# Designing a minibinder for YigI

The target is YigI, a medium/long-chain acyl-CoA thioesterase. Its site is a stretch of beta strands and an adjoining loop, with a mix of hydrophobic, polar and charged side chains.

Target sequence: MSDFPIDNPFLESLGVRLTQWRDGYAELLMPIDASKLNRQGVLQGGAIATLLDAAAGYAGIFAASGAPARHAFTLSLTTNYLDKGLGESVTAKGFLERAGRSIFFSRGEAWVDGKLLIASAQGTFKYSRTT

Starting binder, an 82-residue miniprotein: GKESIIELLEKFVRDPGNESLLEELVEALDEAEEVLTDDDFMMYPSIVRDFIQVVNGNPLNGETYEDVAAQAEYLIEEIRAN

The predicted pose of the binder on its target:
């Protein structure tokens, strides 16, 4: 499987890959390395929130082949931290739940090593205007 | 205008288990953004989000339809107060 391009320097700096992307769904993979850990050796909540924000946002902006590319920015993101981020990688799954004409609602889940759900999020996003 | 947003929210408050209102609330997002103050509009998408969560059976903090309706009732009061 080929990754999709990420045109986002911040996500690239975290080693994030967009591994699945289809209508209403996105999946991101981020390695857990020392730069992302808190003083207790656990994945920083901020890194998890970043990944959930990206996954939830990508889920709402998928454009079918031949359709214009879409972009969005976050209006709000609420994260619940459910377990410790201990492992080698995090998979974030983004799900589009509802879309209006200009605002969409997505949720996200963050899974360590594909097995343990460590956080969930609910987000509200706005499609940005293209040129 | 503001009156149509209030009427829609009042429908939800009177029948908070009516999931069909969700589509109407989503469709009214653009009008709400246009006619509500910025402060009031910060609350409207949150109500829609929470309603989606309850409809999907996976509320973030165990919110019920009645909890979302209480948020809607508060927003109605804010809209009327400007």
């Amino acid at each position: 499987m080929s990754d999709f391009p990420i045109d986002n320097p911040f996500l690239e700096s975290l080693g994030v890959r967009l591994t699945q992307w289809r209508d209403g769904y996105a999946e991101l993979l981020m390695p857990i390395d020392a730069s992302k850990l808190n003083r207790q050796g656990v994945l920083q909540g901020g890194a998890i929130a970043t990944l959930l924000d990206a996954a939830a946002g990508y889920a709402g902006i998928f454009a079918a082949s031949g359709a214009p590319a879409r972009h969005a920015f976050t209006l709000s993101l609420t994260t619940n931290y459910l377990d410790k981020g201990l492992g080698e990688s995090v998979t974030a799954k983004g799900f589009l739940e509802r879309a209006g004409r200009s605002i969409f609602f997505s949720r996200g889940e963050a899974w360590v090593d594909g097995k343990l759900l460590i956080a969930s999020a609910q987000g509200t996003f706005k499609y940005s205007r293209t040129t | 205008g503001k009156e149509s947003i209030i009427e829609l929210l009042e429908k939800f408050v009177r029948d908070p288990g009516n999931e069909s209102l969700l589509e109407e609330l989503v469709e009214a997002l653009d009008e709400a953004e246009e006619v509500l103050t910025d402060d009031d509009f910060m609350m409207y998408p949150s109500i829609v989000r929470d309603f989606i969560q309850v409809v999907n059976g996976n509320p973030l903090n165990g919110e019920t339809y009645e909890d979302v309706a209480a948020q809607a009732e508060y927003l109605i009061e804010e809209i009327r107060a400007n």

All structures and binding effects here are computed predictions, not laboratory measurements. Each design mutates the baseline, meaning the best binder so far. The first baseline is the starting binder, which has no reliable modelled position on the target.

## Design 1

Problem: Could V26I with L60M cost the binder some predicted grip?

Solution: No, the predicted grip tightens, and both mutations enter the baseline. I26, in helix 2, rests against the target's R98, while the loop residue M60 lies across the target's T78, N80, A121 and Q122. Flexible methionine may adapt well to this surface, though either mutation could be responsible.

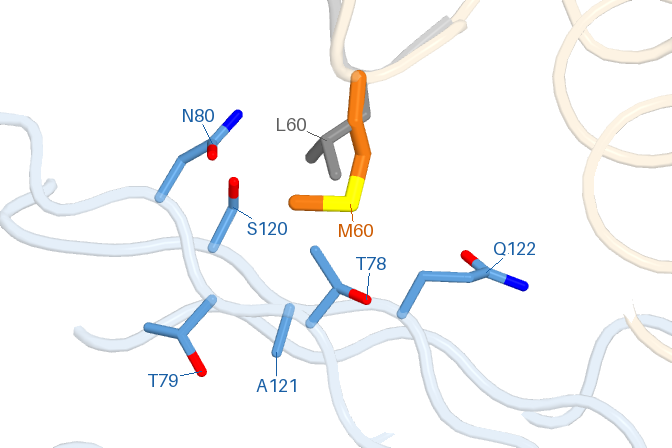
L60M near target T78, N80, A121 and Q122, with the old side chain gray, the new one orange and target residues blue. Throughout, dashed lines are the polar contacts of just the one model drawn; the text goes by what most predictions agree on, which may be fewer bonds.

## Design 2

Problem: Would R49Q with Q53R, both in helix 3, likely compromise the binder's hold?

Solution: Yes, the predicted hold weakens, so the baseline stays. Q49 keeps arginine's packing on target F105 and Q122 and adds a hydrogen bond to T124. R53 touches target Q122, as glutamine does. These contacts do not explain the decline.

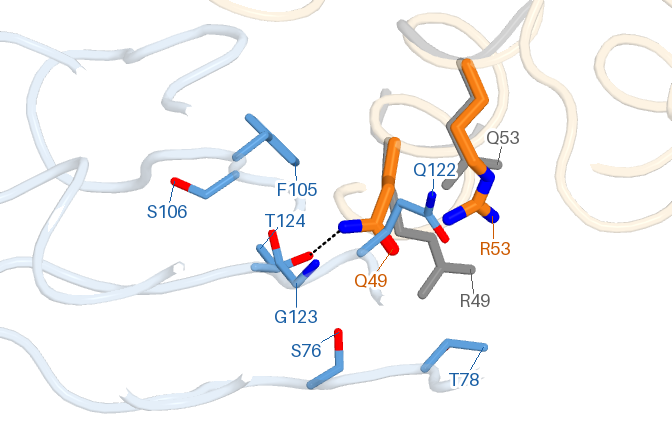
R49Q and Q53R beside target F105, Q122 and T124.

## Design 3

Problem: Is F41W with P45L predicted to improve on the baseline?

Solution: Yes, an improvement, and both helix 3 mutations are kept. W41 retains phenylalanine's contact with target I103. Where P45 only grazes target F105 and T124, L45 settles against I103. Leucine plausibly covers this hydrophobic spot better, and it generally suits helices better than proline.

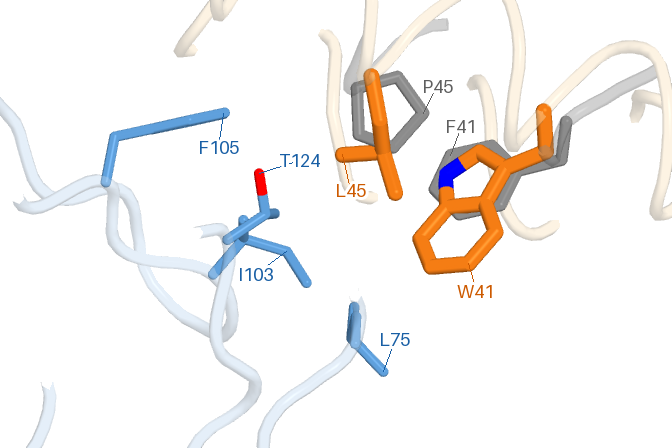
P45L and F41W near target L75, I103, F105 and T124.

## Design 4

Problem: Briefly: L29I plus R49Q, and predicted binding?

Solution: It improves greatly, and both join the baseline. In helix 2, I29 meets target I103 and F105, as leucine does. Q49 keeps arginine's contact with target F105, adds Q122, and hydrogen-bonds to T124 and the G123 backbone. Binder M60 also reaches target T79. Glutamine's bonds probably help, suggesting that Q53R is the liability in design 2.

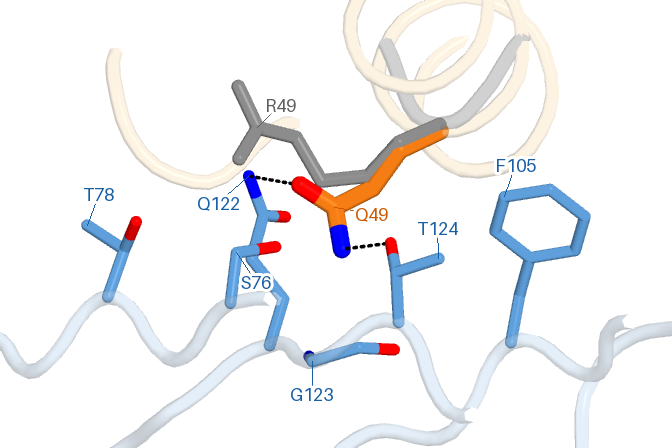
R49Q among target F105, Q122, G123 and T124.

## Design 5

Problem: Is D30Y with Q53R likely to strengthen binding?

Solution: No, it probably weakens it severely; the baseline stands. No dependable pose remains. In the baseline, D30 in helix 2 forms a salt bridge with target R101 and a hydrogen bond to S102, while Q53 bonds to target E97 and touches Q122. Neutral tyrosine cannot replace the salt bridge, and R53 may again contribute.

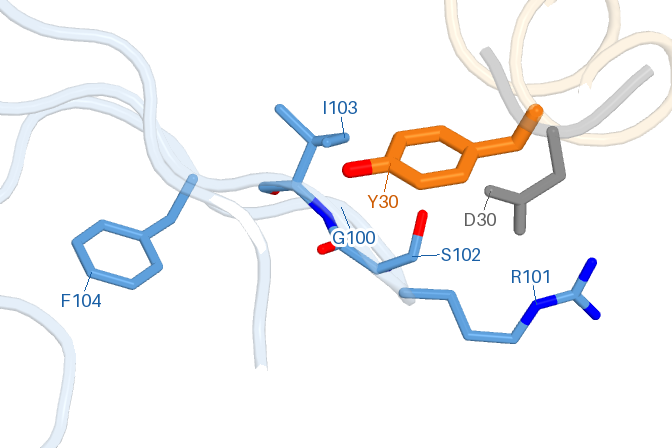
D30Y laid onto the earlier design's pose, beside target R101 and S102.

## Design 6

Problem: Could I47V with Q53S cost the binder some predicted grip?

Solution: No, the predicted grip tightens, and both carry forward. Position 47, in helix 3, has no lasting target contact with either residue. S53 gives up glutamine's hydrogen bond to target E97 and only brushes Q122, but the binder's loop residue N58 now bonds to E97. The smaller serine may make room for it.

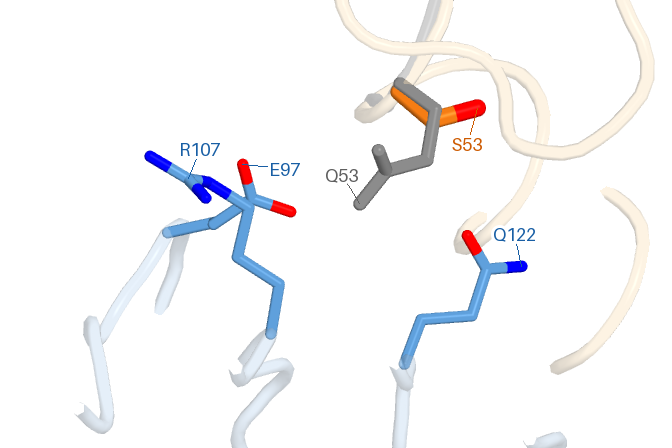
Q53S near target E97, R107 and Q122.

## Design 7

Problem: Would L45W with M60K likely compromise the hold?

Solution: Yes, the predicted hold suffers badly, and neither is kept. The model no longer places the binder reliably. Baseline L45 fits against target I103 and T124, where tryptophan may be too bulky. Lysine would bring a charge onto the uncharged target patch that M60 covers, from T78 to N80 plus A121 and Q122.

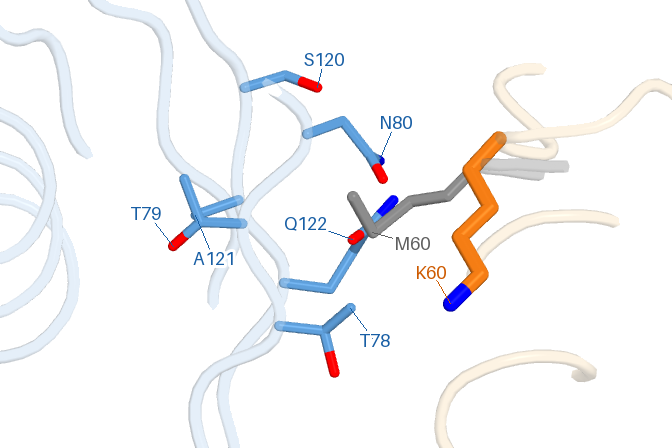
M60K with target T78, T79, N80, A121 and Q122.

## Design 8

Problem: Is I26K with E33D predicted to improve on the baseline?

Solution: No, it is a large step backward, and both are dropped. The pose becomes uncertain. Lysine replaces I26's packing with a positive charge that target R98 could repel. Aspartate, shorter than glutamate, may struggle to keep the salt bridge from E33 in helix 2 to target K126.

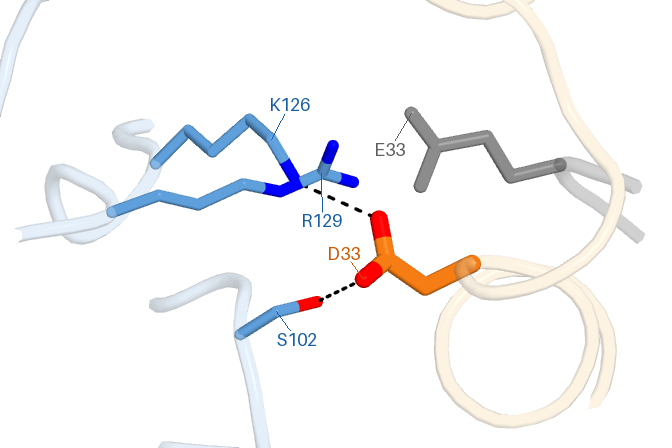
E33D near target S102, K126 and R129.

## Design 9

Problem: Briefly: L45K plus D50E, and predicted binding?

Solution: It is sharply impaired, so the baseline is unchanged. No trustworthy pose emerges. D50, in helix 3, only skims target Q122, so the likelier cause is a charged lysine where L45 meets target I103 and T124.

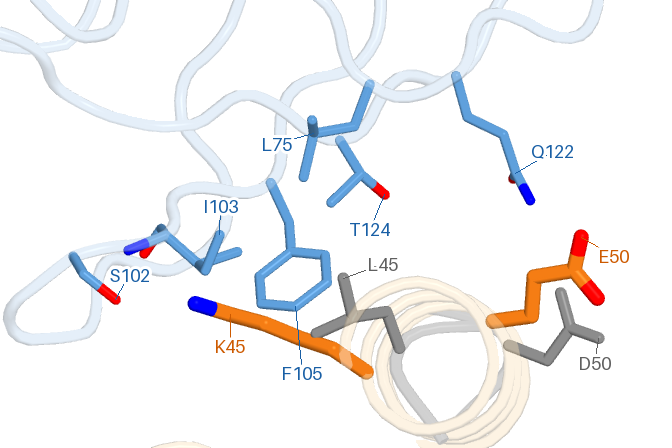
L45K and D50E laid onto the earlier design's pose, near target I103, Q122 and T124.

## Design 10

Problem: Is D50S with M60F likely to strengthen binding?

Solution: No, it probably weakens it greatly, and neither is adopted. S50 loses a faint contact with target Q122. F60 reaches target S120 but loses T79 and methionine's backbone hydrogen bond to N80. Binder E19 gains a salt bridge with target R98, yet I29 leaves I103 and F105, and L45 leaves I103. The rigid ring may shift the whole binder.

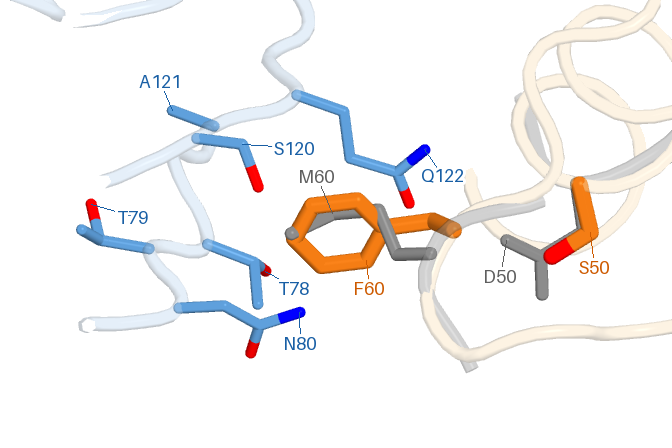
M60F and D50S near target T79, N80, S120 and Q122.

## Design 11

Problem: Could I29A with M60V cost the binder some predicted grip?

Solution: Yes, the predicted grip loosens, and the baseline stays. A29 falls away from target I103 and F105, and V60 keeps only Q122 of methionine's partners. Binder L45 also loses target I103, and Q49 its bond to G123. Both replacements seem too short to fill their places.

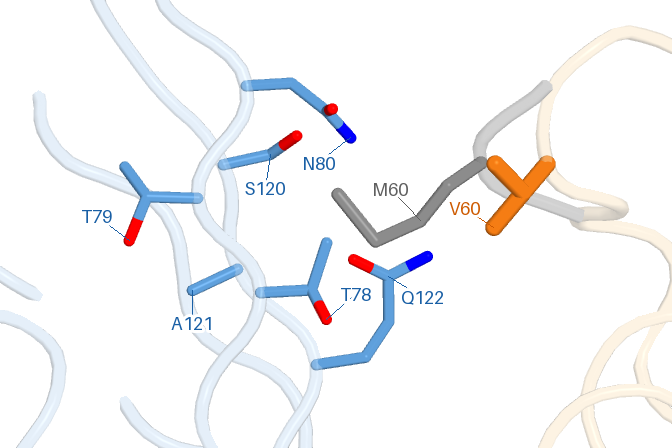
M60V with target T78, N80, A121 and Q122.

## Design 12

Problem: Would Q49Y with N58R likely compromise the hold?

Solution: Yes, the predicted hold is far weaker; both are discarded. Y49 trades glutamine's hydrogen bonds to target G123 and T124 for bonds to the S106 and R107 backbone. R58 turns asparagine's bond with target E97 into a salt bridge but approaches the like-charged R107. Binder I29 loses target F105 and L45 loses I103, so the larger side chains may disturb the hydrophobic packing.

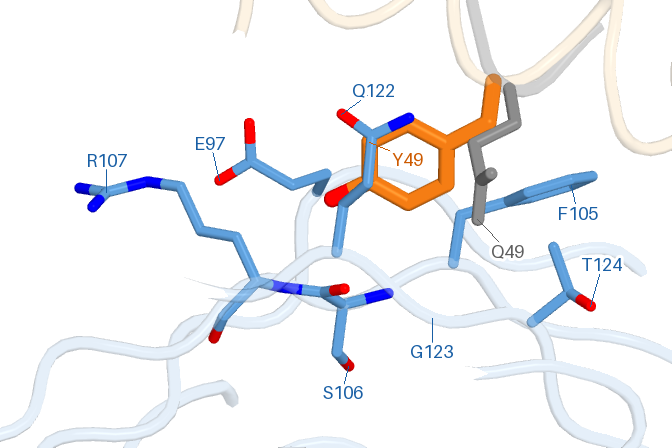
Q49Y among target F105, S106, R107, G123 and T124.

## Design 13

Problem: Is E33R with L45Q predicted to improve on the baseline?

Solution: No, it falls far behind and is set aside. The binder has no convincing placement. Arginine would turn E33's attraction to target K126 into repulsion, and polar glutamine probably suits target I103 less well than leucine does.

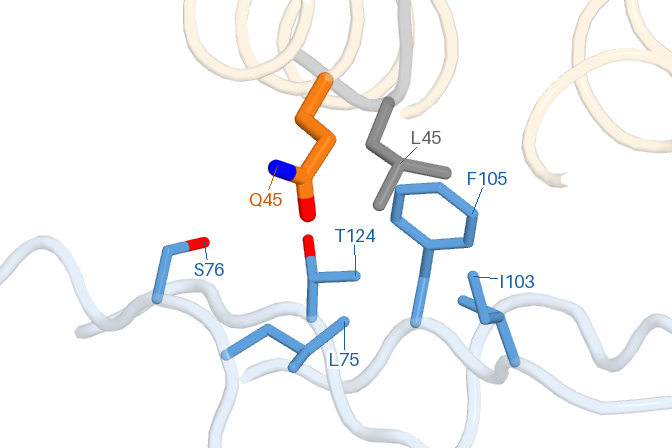
L45Q near target I103, F105 and T124.

## Design 14

Problem: Briefly: I29Y plus V48W, and predicted binding?

Solution: It is heavily impaired, and the baseline remains. Y29 still meets target I103 and F105, and W48, in helix 3, still meets F105. However, binder W41 and L45 lose target I103, and M42 loses L75. New contacts, including a salt bridge from binder E27 to target R101, apparently do not compensate. The large rings may push helix 3 out of position.

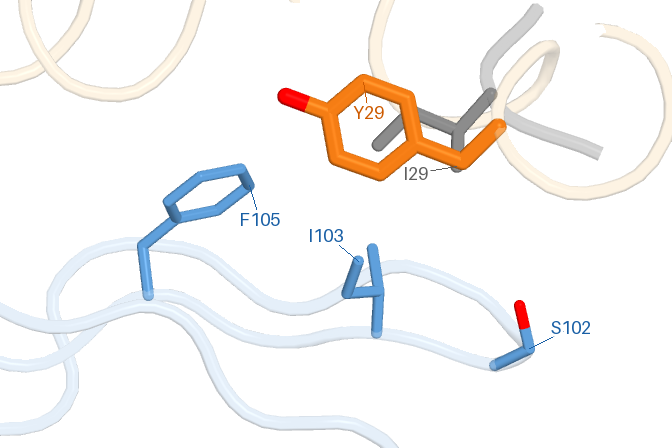
I29Y beside target S102, I103 and F105.

## Design 15

Problem: Is L45M with I52V likely to strengthen binding?

Solution: No, it probably weakens it markedly, so neither is retained. M45 keeps target I103 but loses T124. V52, in helix 3, touches target E97, R98 and F105 just as isoleucine does, and binder I26 and N56 even gain contacts. The fit may be less snug, but the contacts hardly explain so large a drop.

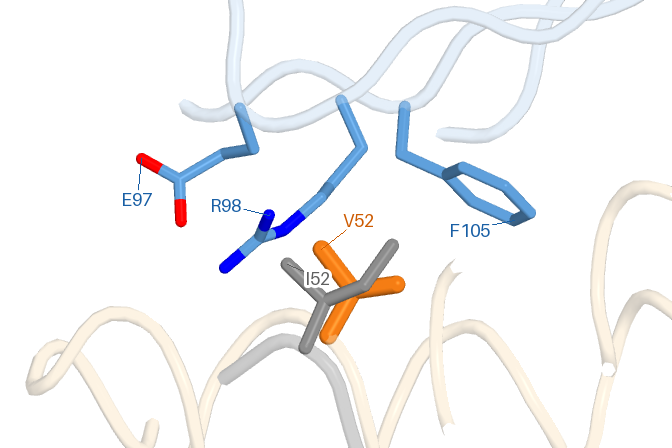
I52V against target E97, R98 and F105.

## Design 16

Problem: Could S53Q with M60F cost the binder some predicted grip?

Solution: Yes, the predicted grip loosens greatly, and the baseline stays. Q53 regains its hydrogen bond to target E97 and its packing on Q122. F60, however, abandons methionine's patch and the N80 backbone bond for target L82, L117 and S120. As in design 10, phenylalanine looks a poor fit, though it is never tested alone.

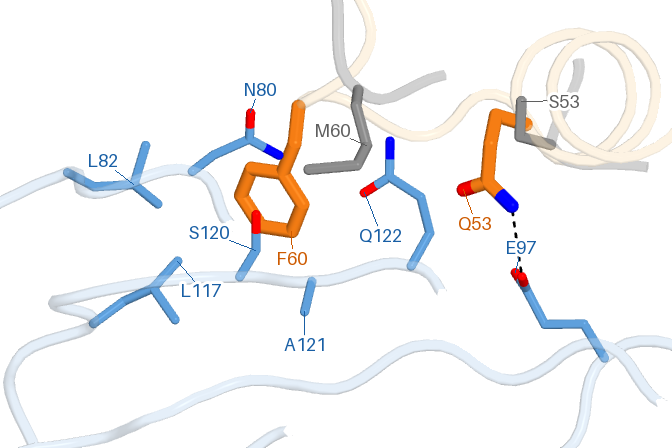
M60F and S53Q near target N80, L82, E97, L117, S120 and Q122.

## The best design

Design 6 is the best overall, with a confidently modelled interface and far better predicted binding than the start. It carries V26I, L29I, F41W, P45L, I47V, R49Q, Q53S and L60M.

Final sequence: GKESIIELLEKFVRDPGNESLLEELIEAIDEAEEVLTDDDWMMYLSVVQDFISVVNGNPMNGETYEDVAAQAEYLIEEIRAN

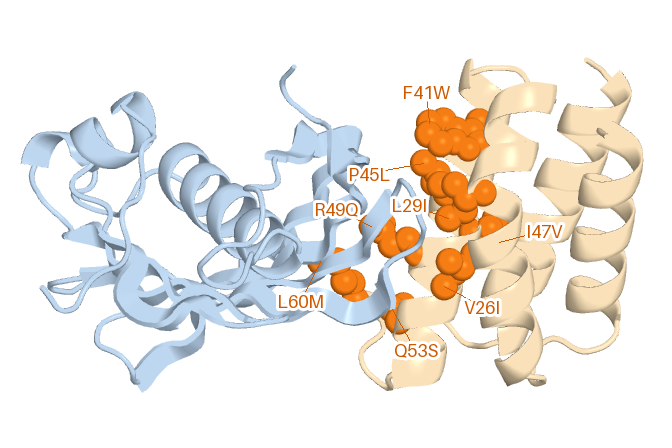
The final complex, with the target pale blue, the binder pale orange and side chains that differ from the start as orange spheres.

## What the target wants

Because the mutations come in pairs, individual preferences are inferences. The predictions favor hydrophobic cover for target L75, I103 and F105, supplied by binder I29, W41, M42, L45, V48 and I52, with I26 against target R98. They also favor flexible methionine at binder position 60, spanning target T78 to N80, A121 and Q122.

Among polar contacts, they favor glutamine at binder position 49 for target G123 and T124, and acidic D30 and E33 facing target S102 and K126. Binder N56 and N58 hydrogen-bond to target E97, with a small serine at binder position 53.

The predictions disfavor positive charge at binder positions 26, 33, 45, 53, 58 and 60, and aromatic rings at 29, 30, 45, 48, 49 and 60. Shortening 29, 33, 52 or 60 also accompanies weaker predicted binding. New contacts tend not to pay when the packing on target I103 and F105 is lost.